Side chains at an antibody interface with an ATP-grasp maturase

A tyrosine, able both to pack with its ring and to hydrogen bond through its hydroxyl, marked the helix at the heart of this site. Together with nearby strands and loops, that helix formed the surface addressed on an ATP-grasp ribosomal peptide maturase from Streptomycetaceae.

The target sequence, possibly one domain of the protein, was: MFQAKVDKAFDVRVTAVGDRLFGVRIDSPDIDWRHRQNLMTCTPVEVPESVACAVMVYLAELRLIYGAFDFAVTASGDWYFLECNPNGQWAWQPPETVEAIAQAIADQLEKGPDA

The starting binder was an antibody Fv: VH: QVQLVQSGAEVKKPGSSVKVSCKASGGSFRNFMIHWVRQAPGQGLEWMGGIIPKLGKTDYNQRFKGRVTITADESTSTAYMELSSLRSEDTAVYYCARGGPHVLLGFVMLYWGQGTLVTVSS VL: DIVMTQTPLSLSVTPGQPASISCRSSQSLAFTKSITLLHWYLQKPGQSPQLLIYFVSNRLSGVPDRFSGSGSGTDFTLKISRVEAEDVGVYYCMQNLQIPRTFGQGTKLEIK

In silico complex, binder last:
Amino acid sequence: MFQAKVDKAFDVRVTAVGDRLFGVRIDSPDIDWRHRQNLMTCTPVEVPESVACAVMVYLAELRLIYGAFDFAVTASGDWYFLECNPNGQWAWQPPETVEAIAQAIADQLEKGPDA
Amino acid sequence: QVQLVQSGAEVKKPGSSVKVSCKASGGSFRNFMIHWVRQAPGQGLEWMGGIIPKLGKTDYNQRFKGRVTITADESTSTAYMELSSLRSEDTAVYYCARGGPHVLLGFVMLYWGQGTLVTVSS
Amino acid sequence: DIVMTQTPLSLSVTPGQPASISCRSSQSLAFTKSITLLHWYLQKPGQSPQLLIYFVSNRLSGVPDRFSGSGSGTDFTLKISRVEAEDVGVYYCMQNLQIPRTFGQGTKLEIK
């Protein structure tokens, strides 16, 4: 019973590594920001707990440790899931976010597969 | 708006197989888990498994112990559930279901097919 | 598997009176401190199931406000403040914390 058209204000990439999530708001002149990535602005953004839960459920269902999740976010703050890329690239994000993601991946590799 | 339309009712003999289709329209197909749920006559709901079409990843209820195979065809936006080695207790209505695009609704079964009656009798 | 137990299994209610349905899980359904993976469905006669309430207490758009959900951990309740004829059907709780997804046995609501 989904009845409303999605009016996107911006996109968010959520990179998930284990139980750590890293959100980046993407502002682009394109509806699909991937078309002209040199024209987008990226800002770290807090991931709401409800979105984090949905991401974690998705990872658990797929038995994945890593995933790149794309969301469309409305002006009212509603998040609409667009896709998950379990091999999505993350090095294009803001430097502090890239460093945190890299550290989270390293921490996961030291633990090995889920204990 | 999302619609799930299932294939028609089937009558099968014990030991045979059935393959039920679920065609999705009105939205993105490949990124959402398609669930299969069955309901024996006068009984409750039983989750059988699901697939995320983009990834080809499946999860199954072990109760069916390798008798169920779930597949998806992105080119036709259609998911399939095949149940083999049919028994009389497999007589049931089989539903497909899918989540919605809103993040809070992505992993609940929001959109449901109309159901497909499979009758297993000799 | 997480076992979901509903009580009562059948309920006969005079129109305009309240109804209450209990669902208990064999283990906690809490995912985080504030997120619990328990949902309620209604199957009206001759129809497919439909979602009513997700994450314990959130009504799906279009669900009347006479429906409310509550609970935590292992104990959950669906309440209908004033039952109407259109509320007839079988109510199921469902968890999606673990594979397989499991439903309660269902509670059949009838009008007296």
């Amino acid at each position: 019973m989904f009845q409303a058209k999605v009016d996107k204000a911006f996109d968010v990439r959520v990179t998930a590594v284990g139980d750590r999530l890293f959100g980046v708001r993407i502002d682009s002149p394109d509806i699909d920001w991937r078309h002209r990535q040199n024209l987008m602005t990226c800002t770290p953004v807090e991931v709401p707990e409800s979105v984090a839960c949905a991401v974690m459920v998705y990872l658990a269902e797929l038995r994945l440790i890593y995933g790149a999740f794309d969301f469309a976010v409305t002006a009212s703050g509603d998040w609409y899931f667009l896709e998950c890329n379990p091999n999505g690239q993350w090095a294009w994000q803001p430097p502090e976010t890239v460093e945190a993601i890299a550290q989270a991946i390293a921490d996961q590799l030291e633990k090995g597969p889920d204990a | 708006q999302v619609q799930l339309v299932q294939s028609g009712a089937e009558v099968k003999k014990p030991g045979s197989s059935v393959k039920v289709s679920c065609k999705a329209s009105g939205g993105s197909f490949r990124n959402f888990m398609i669930h299969w749920v069955r309901q024996a006559p006068g009984q409750g709901l039983e989750w059988m498994g699901g697939i995320i079409p983009k990834l080809g990843k499946t999860d199954y209820n072990q109760r069916f112990k390798g008798r169920v195979t779930i597949t998806a065809d992105e080119s036709t936006s259609t998911a399939y559930m095949e149940l083999s080695s049919l028994r009389s207790e497999d007589t049931a209505v089989y539903y497909c279901a899918r989540g919605g695009p809103h993040v809070l609704l992505g992993f609940v079964m929001l959109y449901w097919g109309q159901g497909t009656l499979v009758t297993v009798s000799s | 598997d997480i076992v979901m137990t509903q009580t009562p299994l059948s309920l006969s209610v005079t129109p305009g009176q309240p109804a209450s349905i209990s669902c208990r899980s064999s283990q906690s359904l809490a995912f985080t401190k504030s997120i619990t993976l328990l949902h309620w469905y209604l199957q009206k006669p001759g129809q497919s199931p439909q979602l009513l309430i997700y994450f314990v207490s959130n009504r799906l758009s279009g669900v009347p406000d006479r429906f409310s959900g509550s609970g935590s951990g292992t104990d959950f309740t669906l309440k209908i403040s004033r039952v109407e004829a259109e509320d007839v059907g079988v109510y199921y709780c469902m968890q999606n914390l673990q594979i397989p997804r499991t439903f309660g046995q269902g509670t059949k609501l009838e009008i007296k």

The prefixes H: and L: mark the binder's heavy and light chains, and residues without a prefix belong to the target. Numbering runs sequentially along each chain and follows no antibody scheme. All structures and effects on binding came from computer prediction, and none was measured at the bench.

In the starting model, CDR-H3 made backbone hydrogen bonds to the strand residues Trp79 and Phe81 and also reached the helix at Val57 and Tyr58. CDR-H1 and CDR-H2 met the backbone at Leu82 and Cys84, while CDR-L1 lay along the helix.

H:K54M, in CDR-H2, rendered the binder less potent in the prediction. H:Lys54 had donated a hydrogen bond to the backbone of Cys84. Methionine has a similar reach but no donor, which may explain the loss. The mutant could not be placed reliably on the target, so its own contacts were unknown, and the lysine stayed.

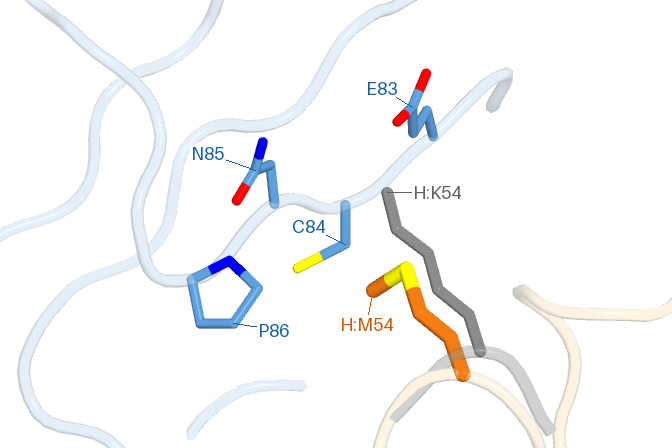
H:K54M beside Glu83, Cys84, Asn85 and Pro86, with the old side chain gray, the new one orange and the target residues blue. Throughout, dashed lines are the polar contacts of just the one model drawn; the description keeps to bonds found in a majority of the models.

The H:N31T mutant, modelled with the target, appeared to be a weaker binder than the start. In CDR-H1, H:Asn31 had hydrogen bonded to the Leu82 backbone and rested against Glu83. Threonine is also polar, but its shorter, branched side chain probably could not stand in for the amide. No dependable structure emerged to check this, and the substitution was dropped.

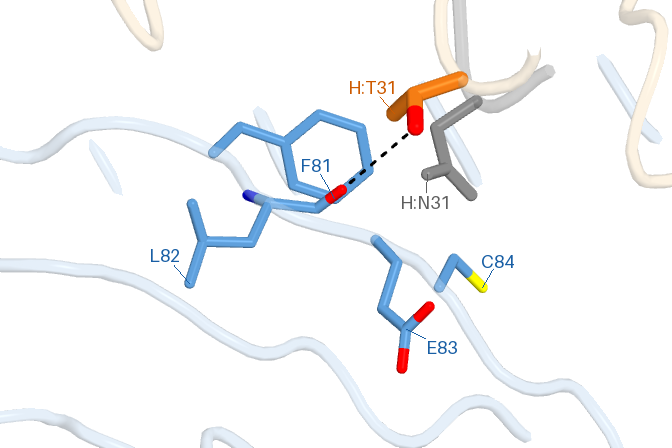
H:N31T with target residues Phe81, Leu82, Glu83 and Cys84.

Against the best design so far, still the start, the CDR-H3 double mutant H:P101R with H:H102N lost on predicted affinity. H:Pro101 had lain against Phe2 and Tyr80, its backbone bonded to that of Phe81. H:His102 had hydrogen bonded to Asp78 and packed against both it and Tyr80. The new polar side chains may have suited this aromatic surface poorly, but the modelled complex was uncertain and neither substitution could be blamed alone. Both were discarded.

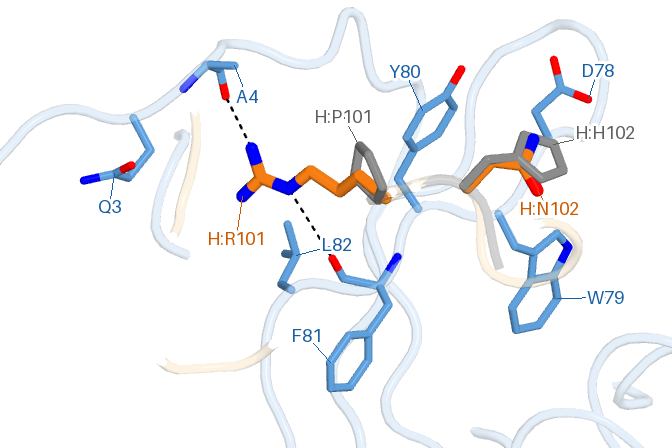
H:P101R and H:H102N near Gln3, Ala4 and the target stretch from Asp78 to Leu82.

The computed outcome of H:N31Y was a loss of binding. Tyrosine put a bulky ring where the small amide had met Leu82 and Glu83, and no trustworthy binding arrangement was found. Taken with the threonine result, this suggested that the position needed asparagine's particular shape and hydrogen bonding pattern, and asparagine remained.

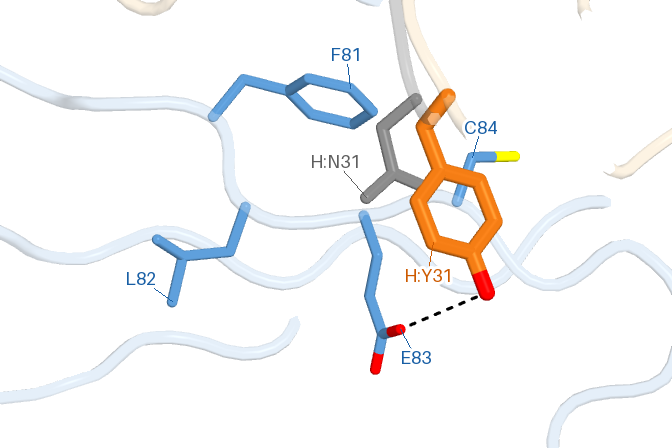
H:N31Y alongside target residues Phe81 to Cys84.

After H:H102G, the binder was expected to have lower affinity than the best design so far. Glycine removed the side chain that had touched Asp78 and Tyr80, and it may also have loosened a loop whose backbone paired with the target strand. With the mutant's placement unresolved, these explanations could not be separated. Histidine was retained.

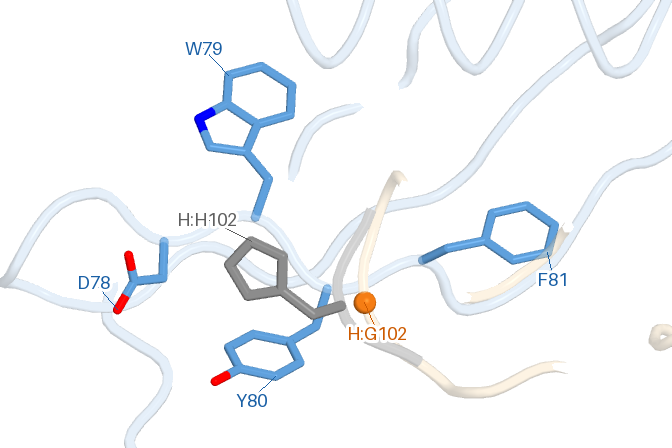
H:H102G with target residues Asp78, Trp79, Tyr80 and Phe81.

The pairing of H:K54T with L:S61Y was flagged as down in predicted affinity and was set aside. L:Ser61, in CDR-L2, had made no consistent contact with the target, whereas H:Lys54 had bonded to the Cys84 backbone. The mutant gave no reliable complex. Losing the lysine was the likelier cause, given the earlier methionine result, although the light chain substitution could have contributed.

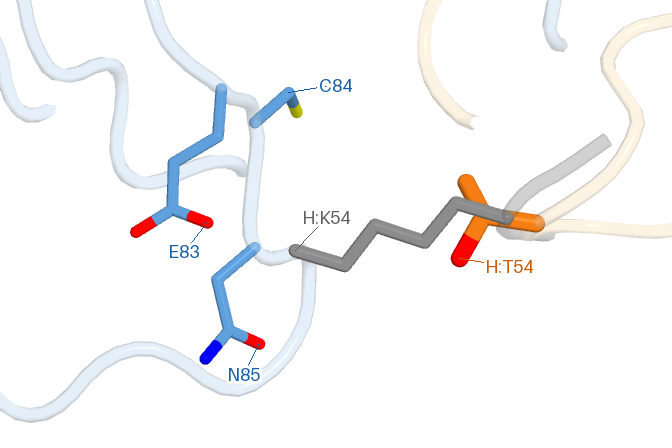
H:K54T near target residues Glu83, Cys84 and Asn85.

H:F107T, in CDR-H3, made the antibody a more potent binder in the model. The phenylalanine had packed against Val57 and Tyr58 on the helix. Threonine kept both contacts and added Glu61, while the backbone of H:Asn31 gained a hydrogen bond to Tyr58. A smaller side chain plausibly let the loops settle more closely around that tyrosine. This mutant became the best design so far.

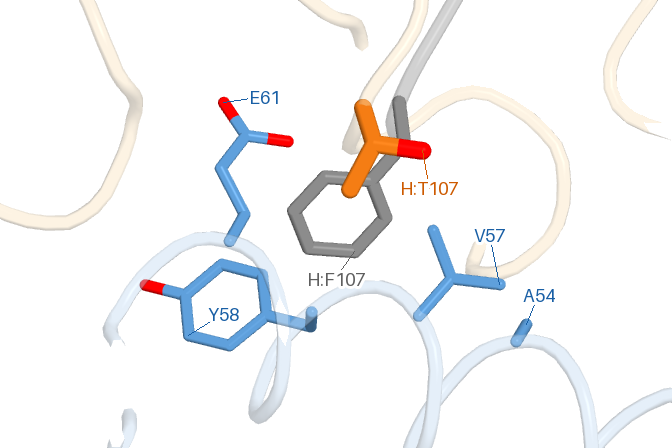
H:F107T with target residues Ala54, Val57, Tyr58 and Glu61.

Modelled on that new background, the L:I35M mutant seemed a stronger binder. In CDR-L1, the isoleucine had touched Cys53, and methionine reached Ala54 as well. Its longer, unbranched side chain probably followed the helix surface more easily over these small residues. The substitution was carried forward.

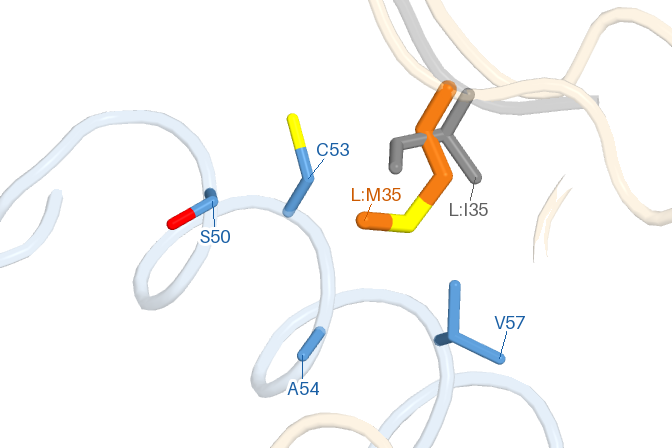
L:I35M beside target residues Ser50, Cys53, Ala54 and Val57.

Against the best design so far, H:G106M won on predicted affinity and was kept. The CDR-H3 glycine had had no lasting contact with the target, but methionine packed against Ala54, Tyr58 and Phe81, apparently filling hydrophobic space between helix and strand. Elsewhere, contacts formed between H:Asn31 and Glu83, H:Ile52 and Tyr58, and H:Leu55 and Pro86. Others lapsed, between H:Lys57 and Arg63, H:Thr107 and Glu61, and L:Phe31 and Val57. A single side chain had thus shifted packing across several loops.

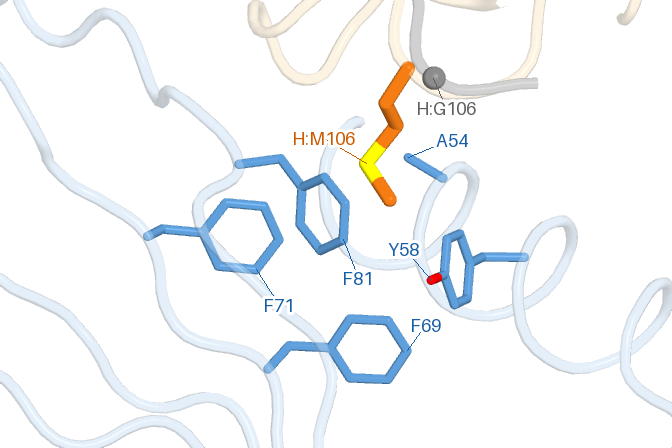
H:G106M among target residues Ala54, Tyr58, Phe69, Phe71 and Phe81.

The outcome of H:I52H together with L:R101Y was a computed gain in binding. In CDR-H2, histidine preserved the isoleucine's contact with Leu62 and replaced its packing against Tyr58 with a hydrogen bond. In CDR-L3, tyrosine hydrogen bonded to Glu61 where arginine had made a salt bridge. H:Asn31 moved its hydrogen bond from the backbone of Leu82 to that of Cys84, L:Phe31 traded Cys53 for Val57 and Ala60, and L:Met35 lost touch with Glu49. The new bond to Tyr58 was a plausible contributor, but neither substitution was tested alone. Both went forward.

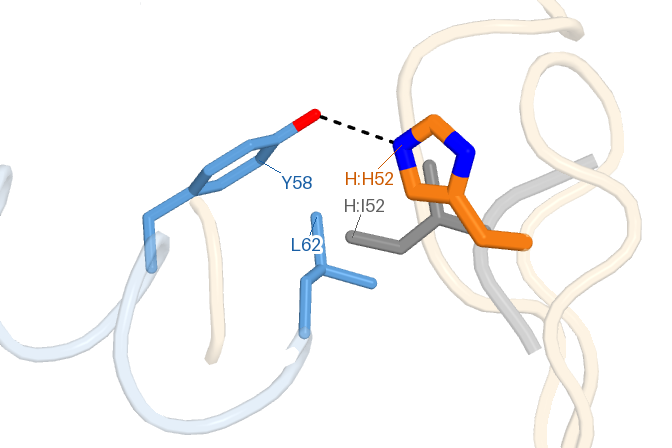
H:I52H with target residues Tyr58 and Leu62.

After H:P101F, predicted affinity was about level with the best design so far. Phenylalanine leaned on Phe2 where proline had leaned on Tyr80, and the backbone hydrogen bond with Phe81 survived. Proline itself therefore seemed dispensable when another nonpolar residue maintained that bond. With nothing gained, it stayed.

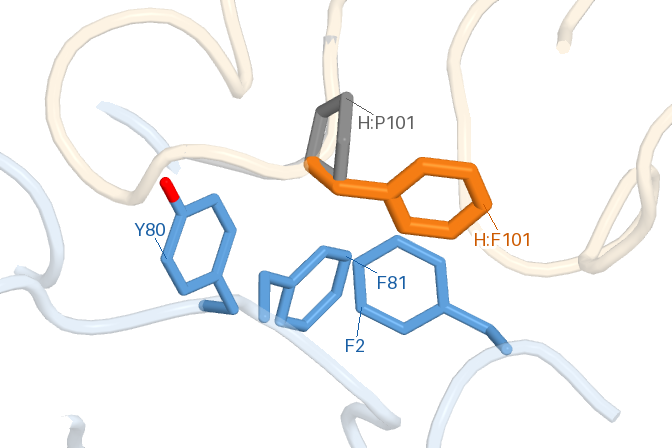
H:P101F near target residues Phe2, Tyr80 and Phe81.

For H:D59Y, in CDR-H2, the affinity prediction came out essentially flat. The aspartate's salt bridge with Arg63 gave way to tyrosine packing against Leu62. Either the new contact offset the old one or neither mattered much, and the aspartate was left in place.

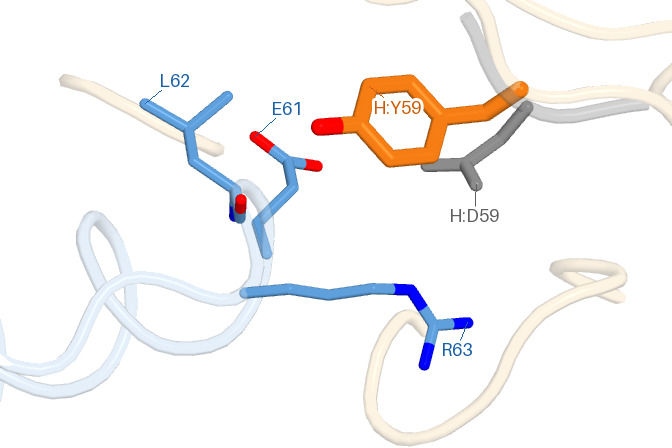
H:D59Y with target residues Glu61, Leu62 and Arg63.

H:H102L left the modelled binder neither more nor less potent, and it was not adopted. Leucine gave up the histidine's contacts with Asp78, including the hydrogen bond, but still lay against Tyr80. Since glycine had fared worse in an earlier background, a side chain covering Tyr80 probably mattered more than the polar bond.

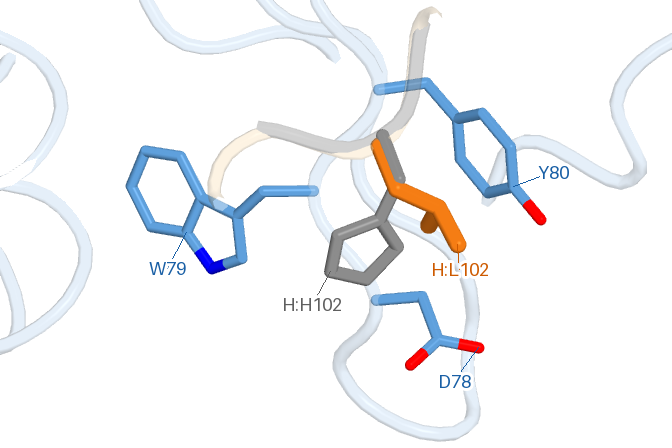
H:H102L beside target residues Asp78, Trp79 and Tyr80.

The H:T58Y mutant, modelled in complex, seemed no different as a binder. Threonine and tyrosine alike only grazed Arg63 from this CDR-H2 position, so the larger ring apparently had little to engage. H:Leu55 lost its contact with Leu62 at no evident cost. Threonine was retained.

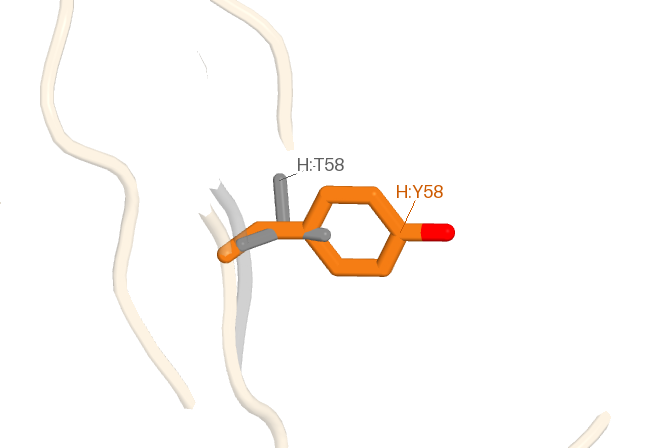
H:T58Y, with no target residue near enough to be drawn.

The best design overall carried H:I52H, H:G106M, H:F107T, L:I35M and L:R101Y. It was predicted to bind far better than the start, and its interface was modelled with confidence.

Its sequence was: VH: QVQLVQSGAEVKKPGSSVKVSCKASGGSFRNFMIHWVRQAPGQGLEWMGGIHPKLGKTDYNQRFKGRVTITADESTSTAYMELSSLRSEDTAVYYCARGGPHVLLMTVMLYWGQGTLVTVSS VL: DIVMTQTPLSLSVTPGQPASISCRSSQSLAFTKSMTLLHWYLQKPGQSPQLLIYFVSNRLSGVPDRFSGSGSGTDFTLKISRVEAEDVGVYYCMQNLQIPYTFGQGTKLEIK

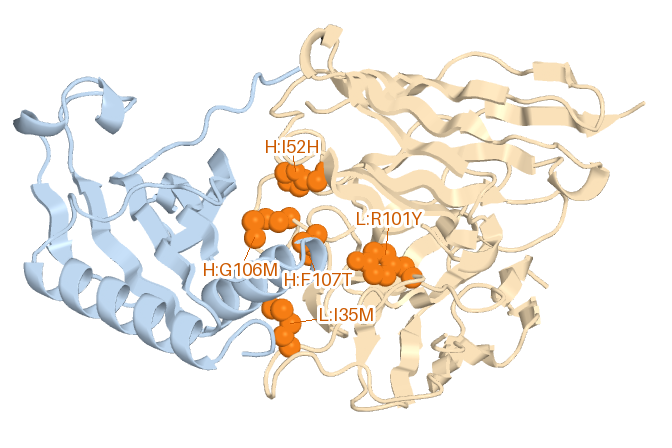
The final complex, with the target pale blue, the binder pale orange and the side chains that differ from the start as orange spheres.

Along the target's helix, the predictions favored side chains matched to the available space: methionine at H:106 reaching Ala54, Tyr58 and Phe81, methionine at L:35 against Cys53, and a compact threonine over phenylalanine at H:107. They also favored, as a pair, histidine at H:52 and tyrosine at L:101, hydrogen bonded to Tyr58 and Glu61 respectively.

Along the strands, they favored keeping H:Asn31 and H:Lys54, both of which finally bonded to the Cys84 backbone, with the lysine also forming a salt bridge to Glu83. Backbone pairing from H:101 and H:103 to Phe81 and Trp79 was present from the starting model to the final one. Proline or phenylalanine served at H:101 and histidine or leucine at H:102, while tyrosine at H:58 or H:59 added nothing. The changes to avoid, by these predictions, were threonine or tyrosine at H:31, loss of the lysine at H:54, glycine at H:102, and arginine at H:101 combined with asparagine at H:102.